# Designing a minibinder against a DUF2291 domain-containing protein

A site that mixes exposed hydrophobic side chains with charged ones poses a chemical problem: a binder must cover the former without stranding the latter away from water or a partner. The DUF2291 domain-containing protein of *Halotalea alkalilenta* presents such a site, spread over helices, loops and a short strand. Here a 94-residue minibinder is mutated in rounds, each variant being built on and compared with the best design so far, called the reference. All structures and changes in binding are computed predictions, and none has been confirmed by measurement.

Target sequence: MSTVTIKHAALLLLLVGSSGFTLVPRDEVAQAGASGQRATLDAGQLFGQNIVPYARAHAAPLTEVARAIDENFDAACQRYGRQASQAFPCSFWVHAQGSIESIDSGSRVGKAPLVDTGVEDKPVALLVGPVIPGTAVRDAFPELSYDDFGDQGAFARFSSALNDQVRAVIEARGPLEVGQQLSFNAVFSAWDGSDAAFELIPVEFDPPPATDGAAAP

Starting binder sequence: GKKEYIISIYRDPGIYKSGDIEVLFVLVEAMIRDEDGKPLLFLSFTLVANDDITLEDLLNMTDEELLELYEKKIKKALKKNKISDDKKIVVEFV

In the starting model, the binder's first three strands lie across the target's loops and helices. Its fourth strand pairs with the target's strand at Phe21 to Leu23, which its second helix also covers. Mutations always refer to the binder.

## 1. Phe42→Leu/Glu64→Asp/Ile74→Asn

Binding under Phe42→Leu/Glu64→Asp/Ile74→Asn is predicted to be impaired. On the third strand, Leu42 keeps the backbone hydrogen bond to target Ala87 and still meets Phe88 and Phe155, but no longer reaches Tyr146. In the second helix, the shorter Asp64 leaves target Leu23, and polar Asn74 gives up a marginal contact with target Phe21. The binder also shifts, so the loss cannot be assigned to one mutation. The starting design remains the reference.

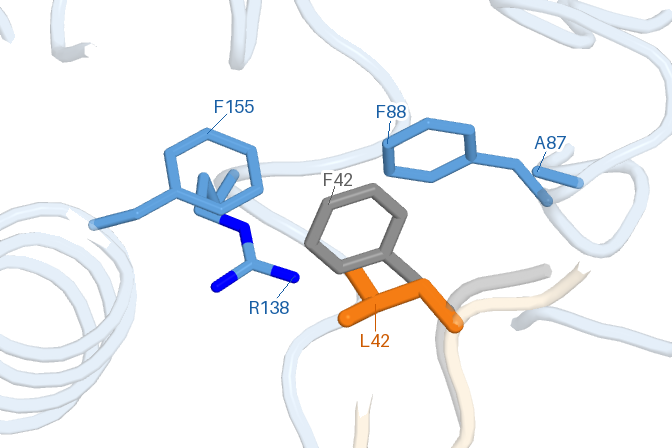
Phe42→Leu near target Ala87, Phe88 and Phe155, with the old binder laid onto the new pose, the old side chain gray, the new one orange and target residues blue. Each close-up shows one of several predicted models, with close polar atoms joined by dashes; the discussion ignores those that don't recur across predictions.

## 2. Tyr10→Val/Arg11→Lys/Asn50→Asp

Carrying Tyr10→Val/Arg11→Lys/Asn50→Asp, the modelled complex appears as stable as the reference, which is retained. On the first strand, Val10 still covers target Gln152 and Gly153 but loses the tyrosine's contacts with Ala156 and Arg157, including a hydrogen bond. Lys11 no longer holds a positive charge near target Arg26, and Asp50, in a loop, makes no lasting contact. Either the tyrosine's reach is dispensable or reduced repulsion offsets its loss.

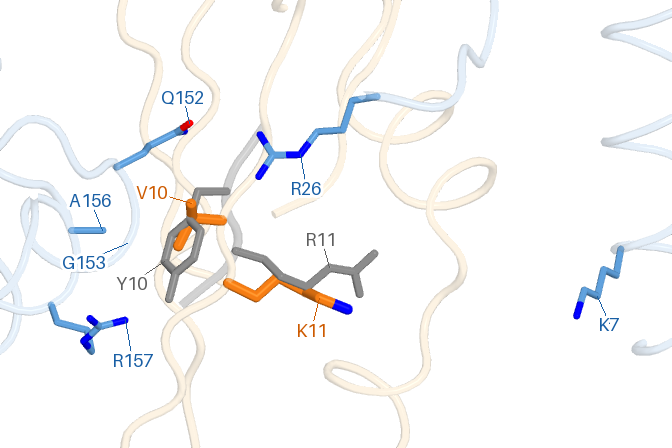
Tyr10→Val/Arg11→Lys with target Arg26, Gln152, Gly153, Ala156 and Arg157.

## 3. Ser8→Asn/Leu41→Tyr/Val48→Glu

Carrying Ser8→Asn/Leu41→Tyr/Val48→Glu, the design is predicted to be a far weaker binder than the reference, and is discarded. Asn8 keeps its backbone hydrogen bond to target Gln152, and Tyr41 rests on target Trp191 as leucine does. On the third strand, Glu48 gains a salt bridge to target Arg108 but abandons Val131. An exposed ion pair may be poor compensation for hydrophobic packing, although the pose moves and the other mutations could contribute.

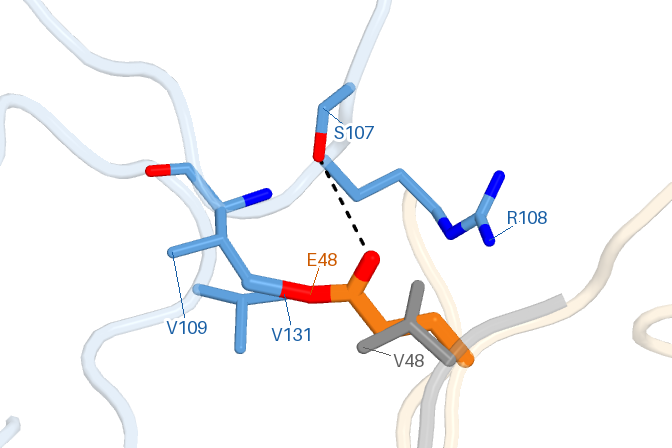
Val48→Glu with target Arg108, Val109 and Val131.

## 4. Asp12→Leu/Phe25→Tyr/Asn81→His

For Asp12→Leu/Phe25→Tyr/Asn81→His, the computed result is tighter binding. Leu12, on the first strand, lies against target Arg157 as aspartate does, without the hydrogen bond to Ser160. Tyr25, on the second strand, preserves the contact with target Val131. In the second helix, His81 settles against target Trp191, which asparagine only grazes. This meeting of rings is a plausible source of the gain, but it is not isolated. The variant becomes the reference.

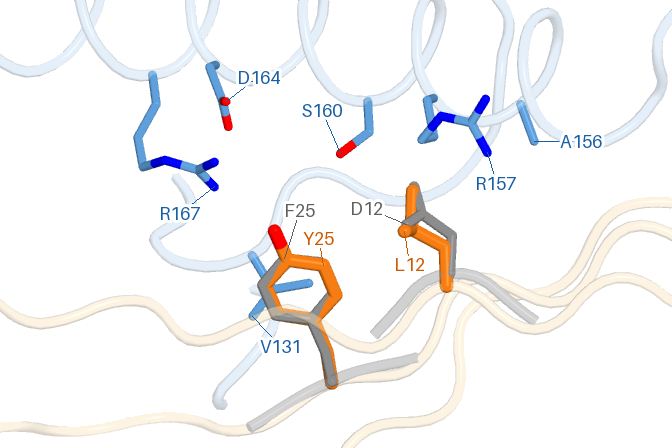
Asp12→Leu/Phe25→Tyr with target Val131, Arg157 and Ser160.

## 5. Ala30→Thr/Glu64→Met/Val91→Gln

The models suggest that the Ala30→Thr/Glu64→Met/Val91→Gln variant binds about as strongly as the reference, which stands. Thr30 remains at the fringe of target Gln152, while Met64 spans target Leu23 and Val16. On the fourth strand, Gln91 loses valine's packing against target Phe21 and Leu23, and its backbone pairs with target Val24 and Arg26 instead of Thr22 and Val24. New contacts in the shifted pose may balance those lost.

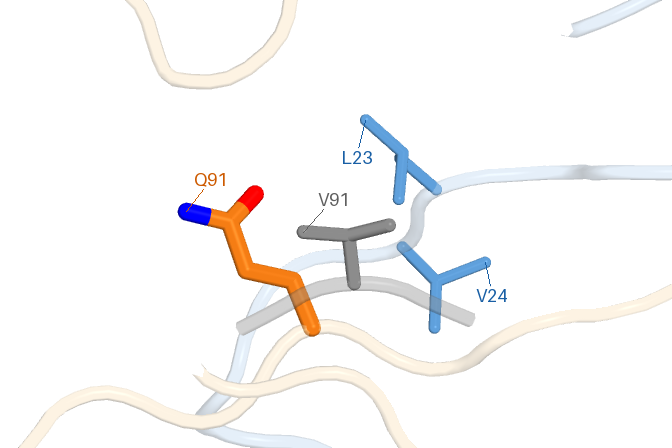
Val91→Gln near target Leu23 and Val24, with the old binder laid onto the new pose.

## 6. Tyr25→Phe/Glu64→Pro/Glu92→Ile

Predicted binding under Tyr25→Phe/Glu64→Pro/Glu92→Ile is preserved, and the reference is unchanged. Phe25 still covers target Val131, suggesting that the tyrosine hydroxyl matters little. Pro64 keeps the contact with target Leu23, which thus seems not to require a charge. On the fourth strand, Ile92 adds target Val24 to the existing contact with target Val29, without net benefit.

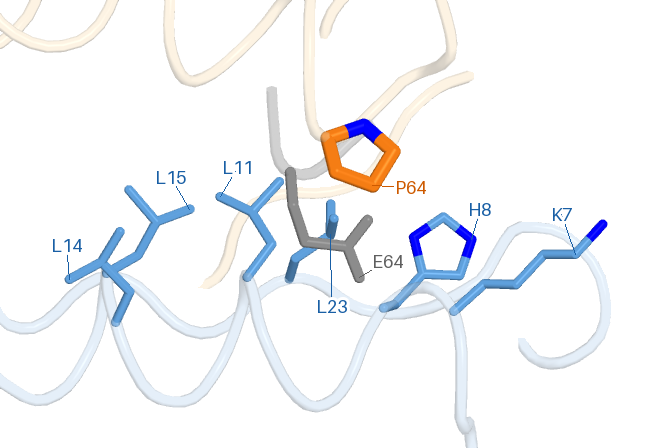
Glu64→Pro with target Leu11, Leu14, Leu15 and Leu23.

## 7. Glu29→Met/Glu68→Arg/Glu92→Ser

Carrying Glu29→Met/Glu68→Arg/Glu92→Ser, the complex appears far less stable in the prediction, and the variant is rejected. The binder cannot be placed reliably, so only the reference contacts are informative. There, Glu29 on the second strand forms a salt bridge with target Arg138, Glu68 has no persistent partner, and Glu92 touches target Val29. Methionine cannot balance the arginine's charge, making position 29 the likeliest cause, though the overall loss of negative charge may also matter.

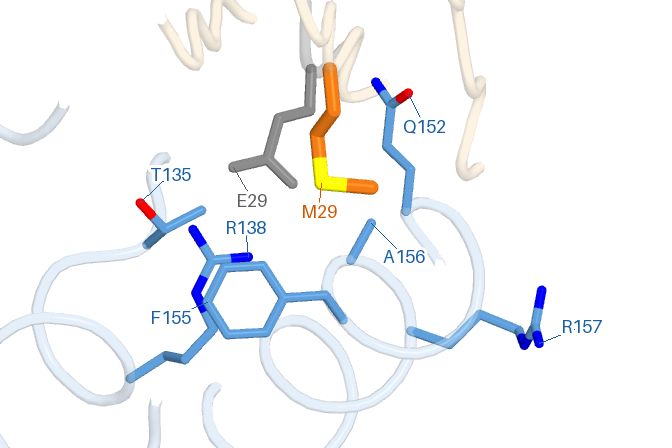
Glu29→Met near target Arg138, Gln152 and Phe155, with the variant laid onto the earlier design's pose.

## 8. Leu41→Trp/Phe42→Asp/Val90→Phe

Carrying Leu41→Trp/Phe42→Asp/Val90→Phe, the design is expected to be a much weaker binder than the reference, and is set aside. Trp41 stays on target Trp191, and Phe90 reaches target Arg26 as the pose shifts. Asp42 retains the backbone bond to target Ala87 and touches Phe88, but loses Tyr146 and Phe155 and approaches target Asp139. A carboxylate in an aromatic pocket, beside another negative charge, probably pays for both dehydration and repulsion.

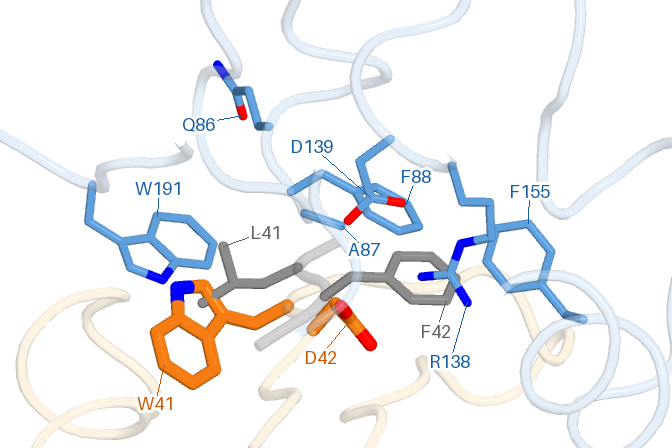
Leu41→Trp/Phe42→Asp with target Phe88, Asp139, Phe155 and Trp191.

## 9. Leu12→Met/Glu29→Leu/Asn50→Tyr

The computation for Leu12→Met/Glu29→Leu/Asn50→Tyr gives far weaker binding, so the reference is kept. Met12 moves from target Arg157 to Ser160, and Tyr50 touches target Met1. Leu29 keeps the backbone hydrogen bond to target Gln152 and contacts Thr135 and Ala156, but the salt bridge to Arg138 is gone. Binder Tyr10 also loses its hydrogen bond to target Arg157. Together with round 7, this suggests that hydrophobic contact cannot replace the charge at position 29.

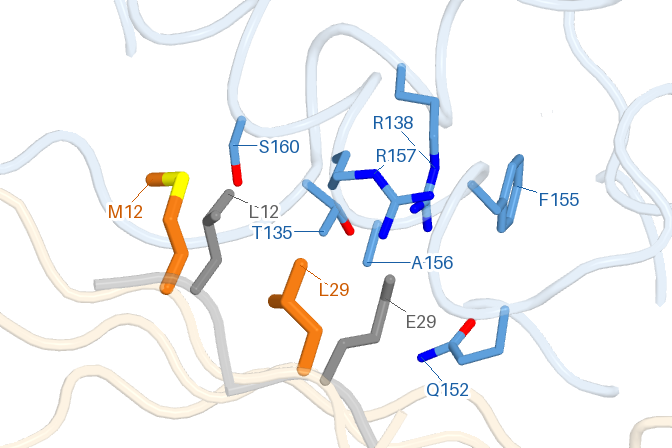
Leu12→Met/Glu29→Leu with target Thr135, Arg138, Ala156, Arg157 and Ser160.

## 10. Tyr10→Asp/Met31→Val/Ala49→Met

From the models, the Tyr10→Asp/Met31→Val/Ala49→Met variant seems to bind less strongly than the reference, and it is dropped. Asp10 touches target Gln152 and hydrogen-bonds to the Gly153 backbone, but leaves Ala156 and Arg157. On the second strand, Val31 keeps target Gln152 and loses Tyr146, while the backbone of Met49 bonds to target Arg108. Since valine is tolerated at position 10, a charge against this helix face may be more costly than a smaller side chain.

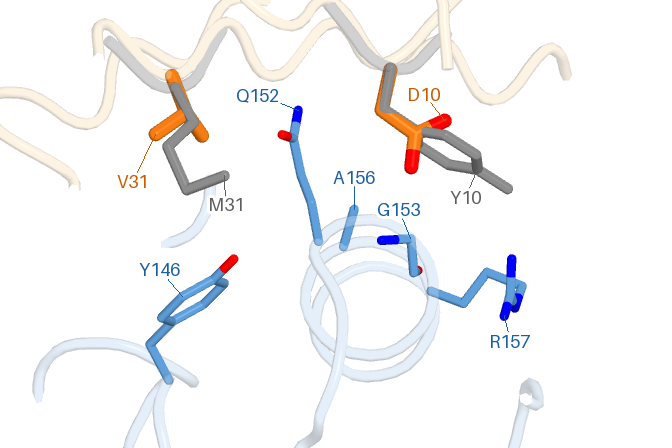
Tyr10→Asp/Met31→Val with target Tyr146, Gln152, Gly153 and Arg157.

## 11. Leu40→Arg/Phe42→Met/Val90→Thr

Binding under Leu40→Arg/Phe42→Met/Val90→Thr is predicted to improve, and this variant becomes the reference. Arg40, like leucine, only skims target Gln86 and Ala87, whereas Thr90 now packs against target Val24. Met42 keeps the backbone bond to target Ala87 and contacts Phe88 and Phe155, though not Tyr146. Elsewhere, binder Leu27 reaches target Ala156 and binder Leu78 reaches target Phe21. Flexible methionine may suit the aromatic pocket, but leucine has the same partners in round 1, so the contacts at position 42 alone do not explain the gain.

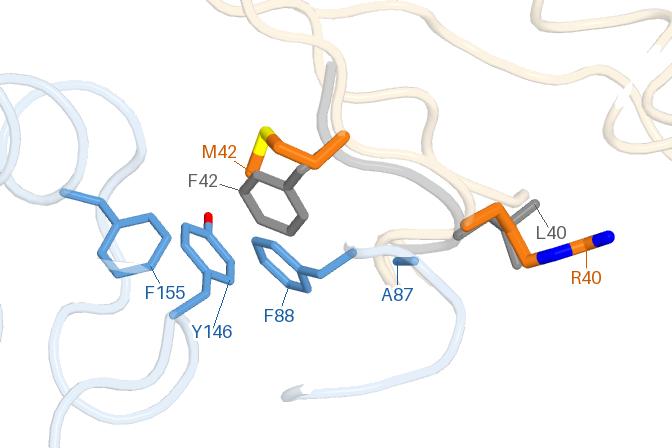
Leu40→Arg/Phe42→Met with target Ala87, Phe88, Tyr146 and Phe155.

## 12. Val23→Ile/Val91→Ile/Phe93→Glu

Carrying Val23→Ile/Val91→Ile/Phe93→Glu, the modelled complex appears less stable than the reference, which is retained. On the second strand, Ile23 adds target Pro130 to its contacts with Arg108 and Val131. On the fourth, Ile91 still touches target Leu23 but loses Phe21 and the backbone pairing, while Glu93 keeps target Arg26 and uncovers Leu23. The pose shifts. Because position 91 accepts glutamine in round 5, the missing ring at 93 or the lost strand pairing is a likelier cause than valine's packing alone.

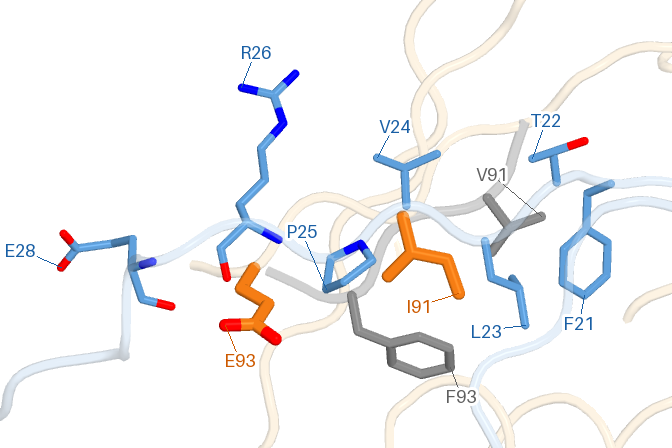
Val91→Ile/Phe93→Glu with target Phe21, Thr22, Leu23, Val24 and Arg26.

## 13. Tyr10→Glu/Tyr25→Ile/Glu71→Leu

Carrying Tyr10→Glu/Tyr25→Ile/Glu71→Leu, the design is predicted to bind far more weakly than the reference, and is discarded. Glu10 forms a salt bridge with target Arg157 and still touches Gly153, but leaves Gln152 and Ala156. Ile25 and Leu71 preserve contacts with target Val131 and Phe21, respectively. As the pose moves, binder Tyr16 loses target Pro130 and Glu171. Both acids at position 10 therefore accompany predicted losses, although removal of the ring at 25 may contribute here.

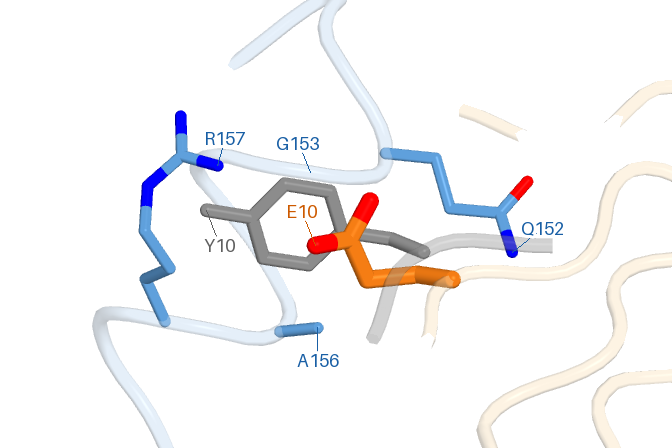
Tyr10→Glu with target Gln152, Gly153, Ala156 and Arg157.

## 14. Ala30→Val/Asp63→Pro/Phe93→Gln

Weaker binding is computed for Ala30→Val/Asp63→Pro/Phe93→Gln, leaving the reference in place. Val30 stays peripheral to target Gln152. In the second helix, Pro63 forfeits the salt bridge to target Arg26, while Gln93 loses both Arg26 and Leu23, and the binder shifts. That salt bridge also disappears in round 2 without a net penalty, so the loss of Phe93, shared with round 12, is the more consistent explanation.

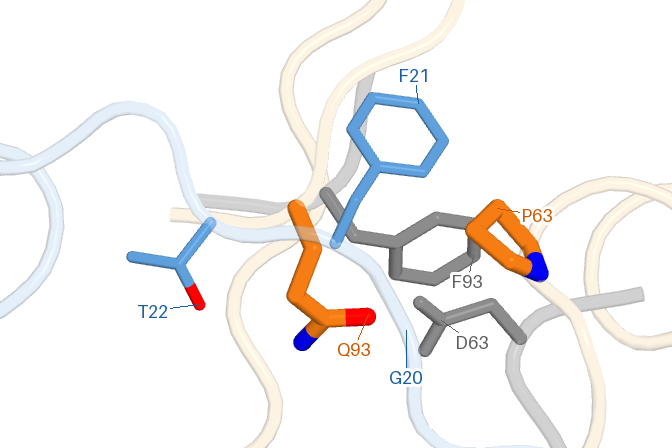
Asp63→Pro/Phe93→Gln with target Gly20, Phe21 and Thr22, the old binder laid onto the new pose.

## 15. Leu12→Asp/Met31→Val/Leu55→Glu

The Leu12→Asp/Met31→Val/Leu55→Glu variant seems, by prediction, to bind about as strongly as the reference, and is not adopted. Asp12 keeps target Arg157 and restores the hydrogen bond to Ser160. Val31 again loses target Tyr146, and Glu55, in the first helix, only brushes target Arg108. Unless these effects cancel, the result strengthens the case against Asp10 in round 10 and, with round 6, points to His81 as the useful mutation of round 4.

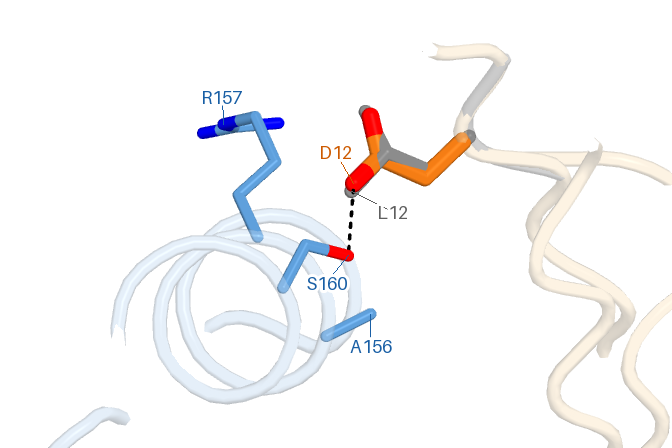
Leu12→Asp with target Ala156, Arg157 and Ser160.

## What the predictions favor

The best design is that of round 11, which carries Asp12→Leu/Phe25→Tyr/Leu40→Arg/Phe42→Met/Asn81→His/Val90→Thr. It is predicted to bind far better than the starting design, and its interface is modelled with confidence.

Final binder sequence: GKKEYIISIYRLPGIYKSGDIEVLYVLVEAMIRDEDGKPRLMLSFTLVANDDITLEDLLNMTDEELLELYEKKIKKALKKHKISDDKKITVEFV

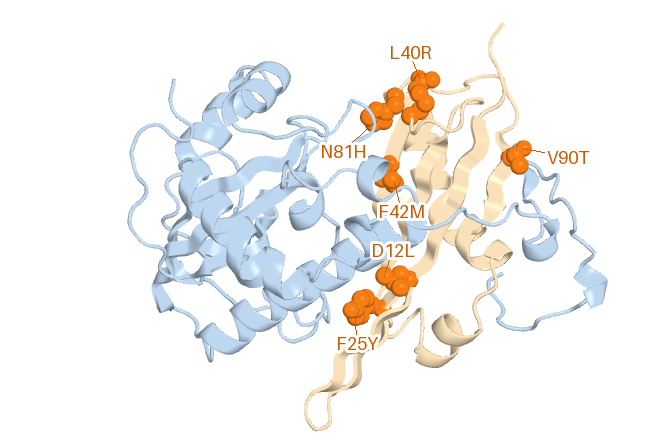
The final complex, with the target pale blue, the binder pale orange and side chains that differ from the start shown as orange spheres.

No mutation is tested alone, so these preferences are inferences. The predictions favor glutamate at binder position 29, paired with target Arg138, amid largely nonpolar contacts. These include methionine or phenylalanine at 42 against target Phe88 and Phe155, valine at 48 against target Val131, and phenylalanine at 93 across target Leu23 and Arg26. They also favor an uncharged residue at 10 over target Gln152 and Gly153, and probably histidine at 81 beside target Trp191. The fourth strand should stay paired with the target's strand, with the second helix covering target Phe21. Binder positions 12, 31 and 64 appear more permissive.

The models disfavor hydrophobic replacements for Glu29, polar replacements for Phe93, and acids at binder positions 10, 42 and 48, even where these gain a salt bridge. Larger rings at 41 occur only in variants predicted to bind far more weakly, so leucine is the safer choice there.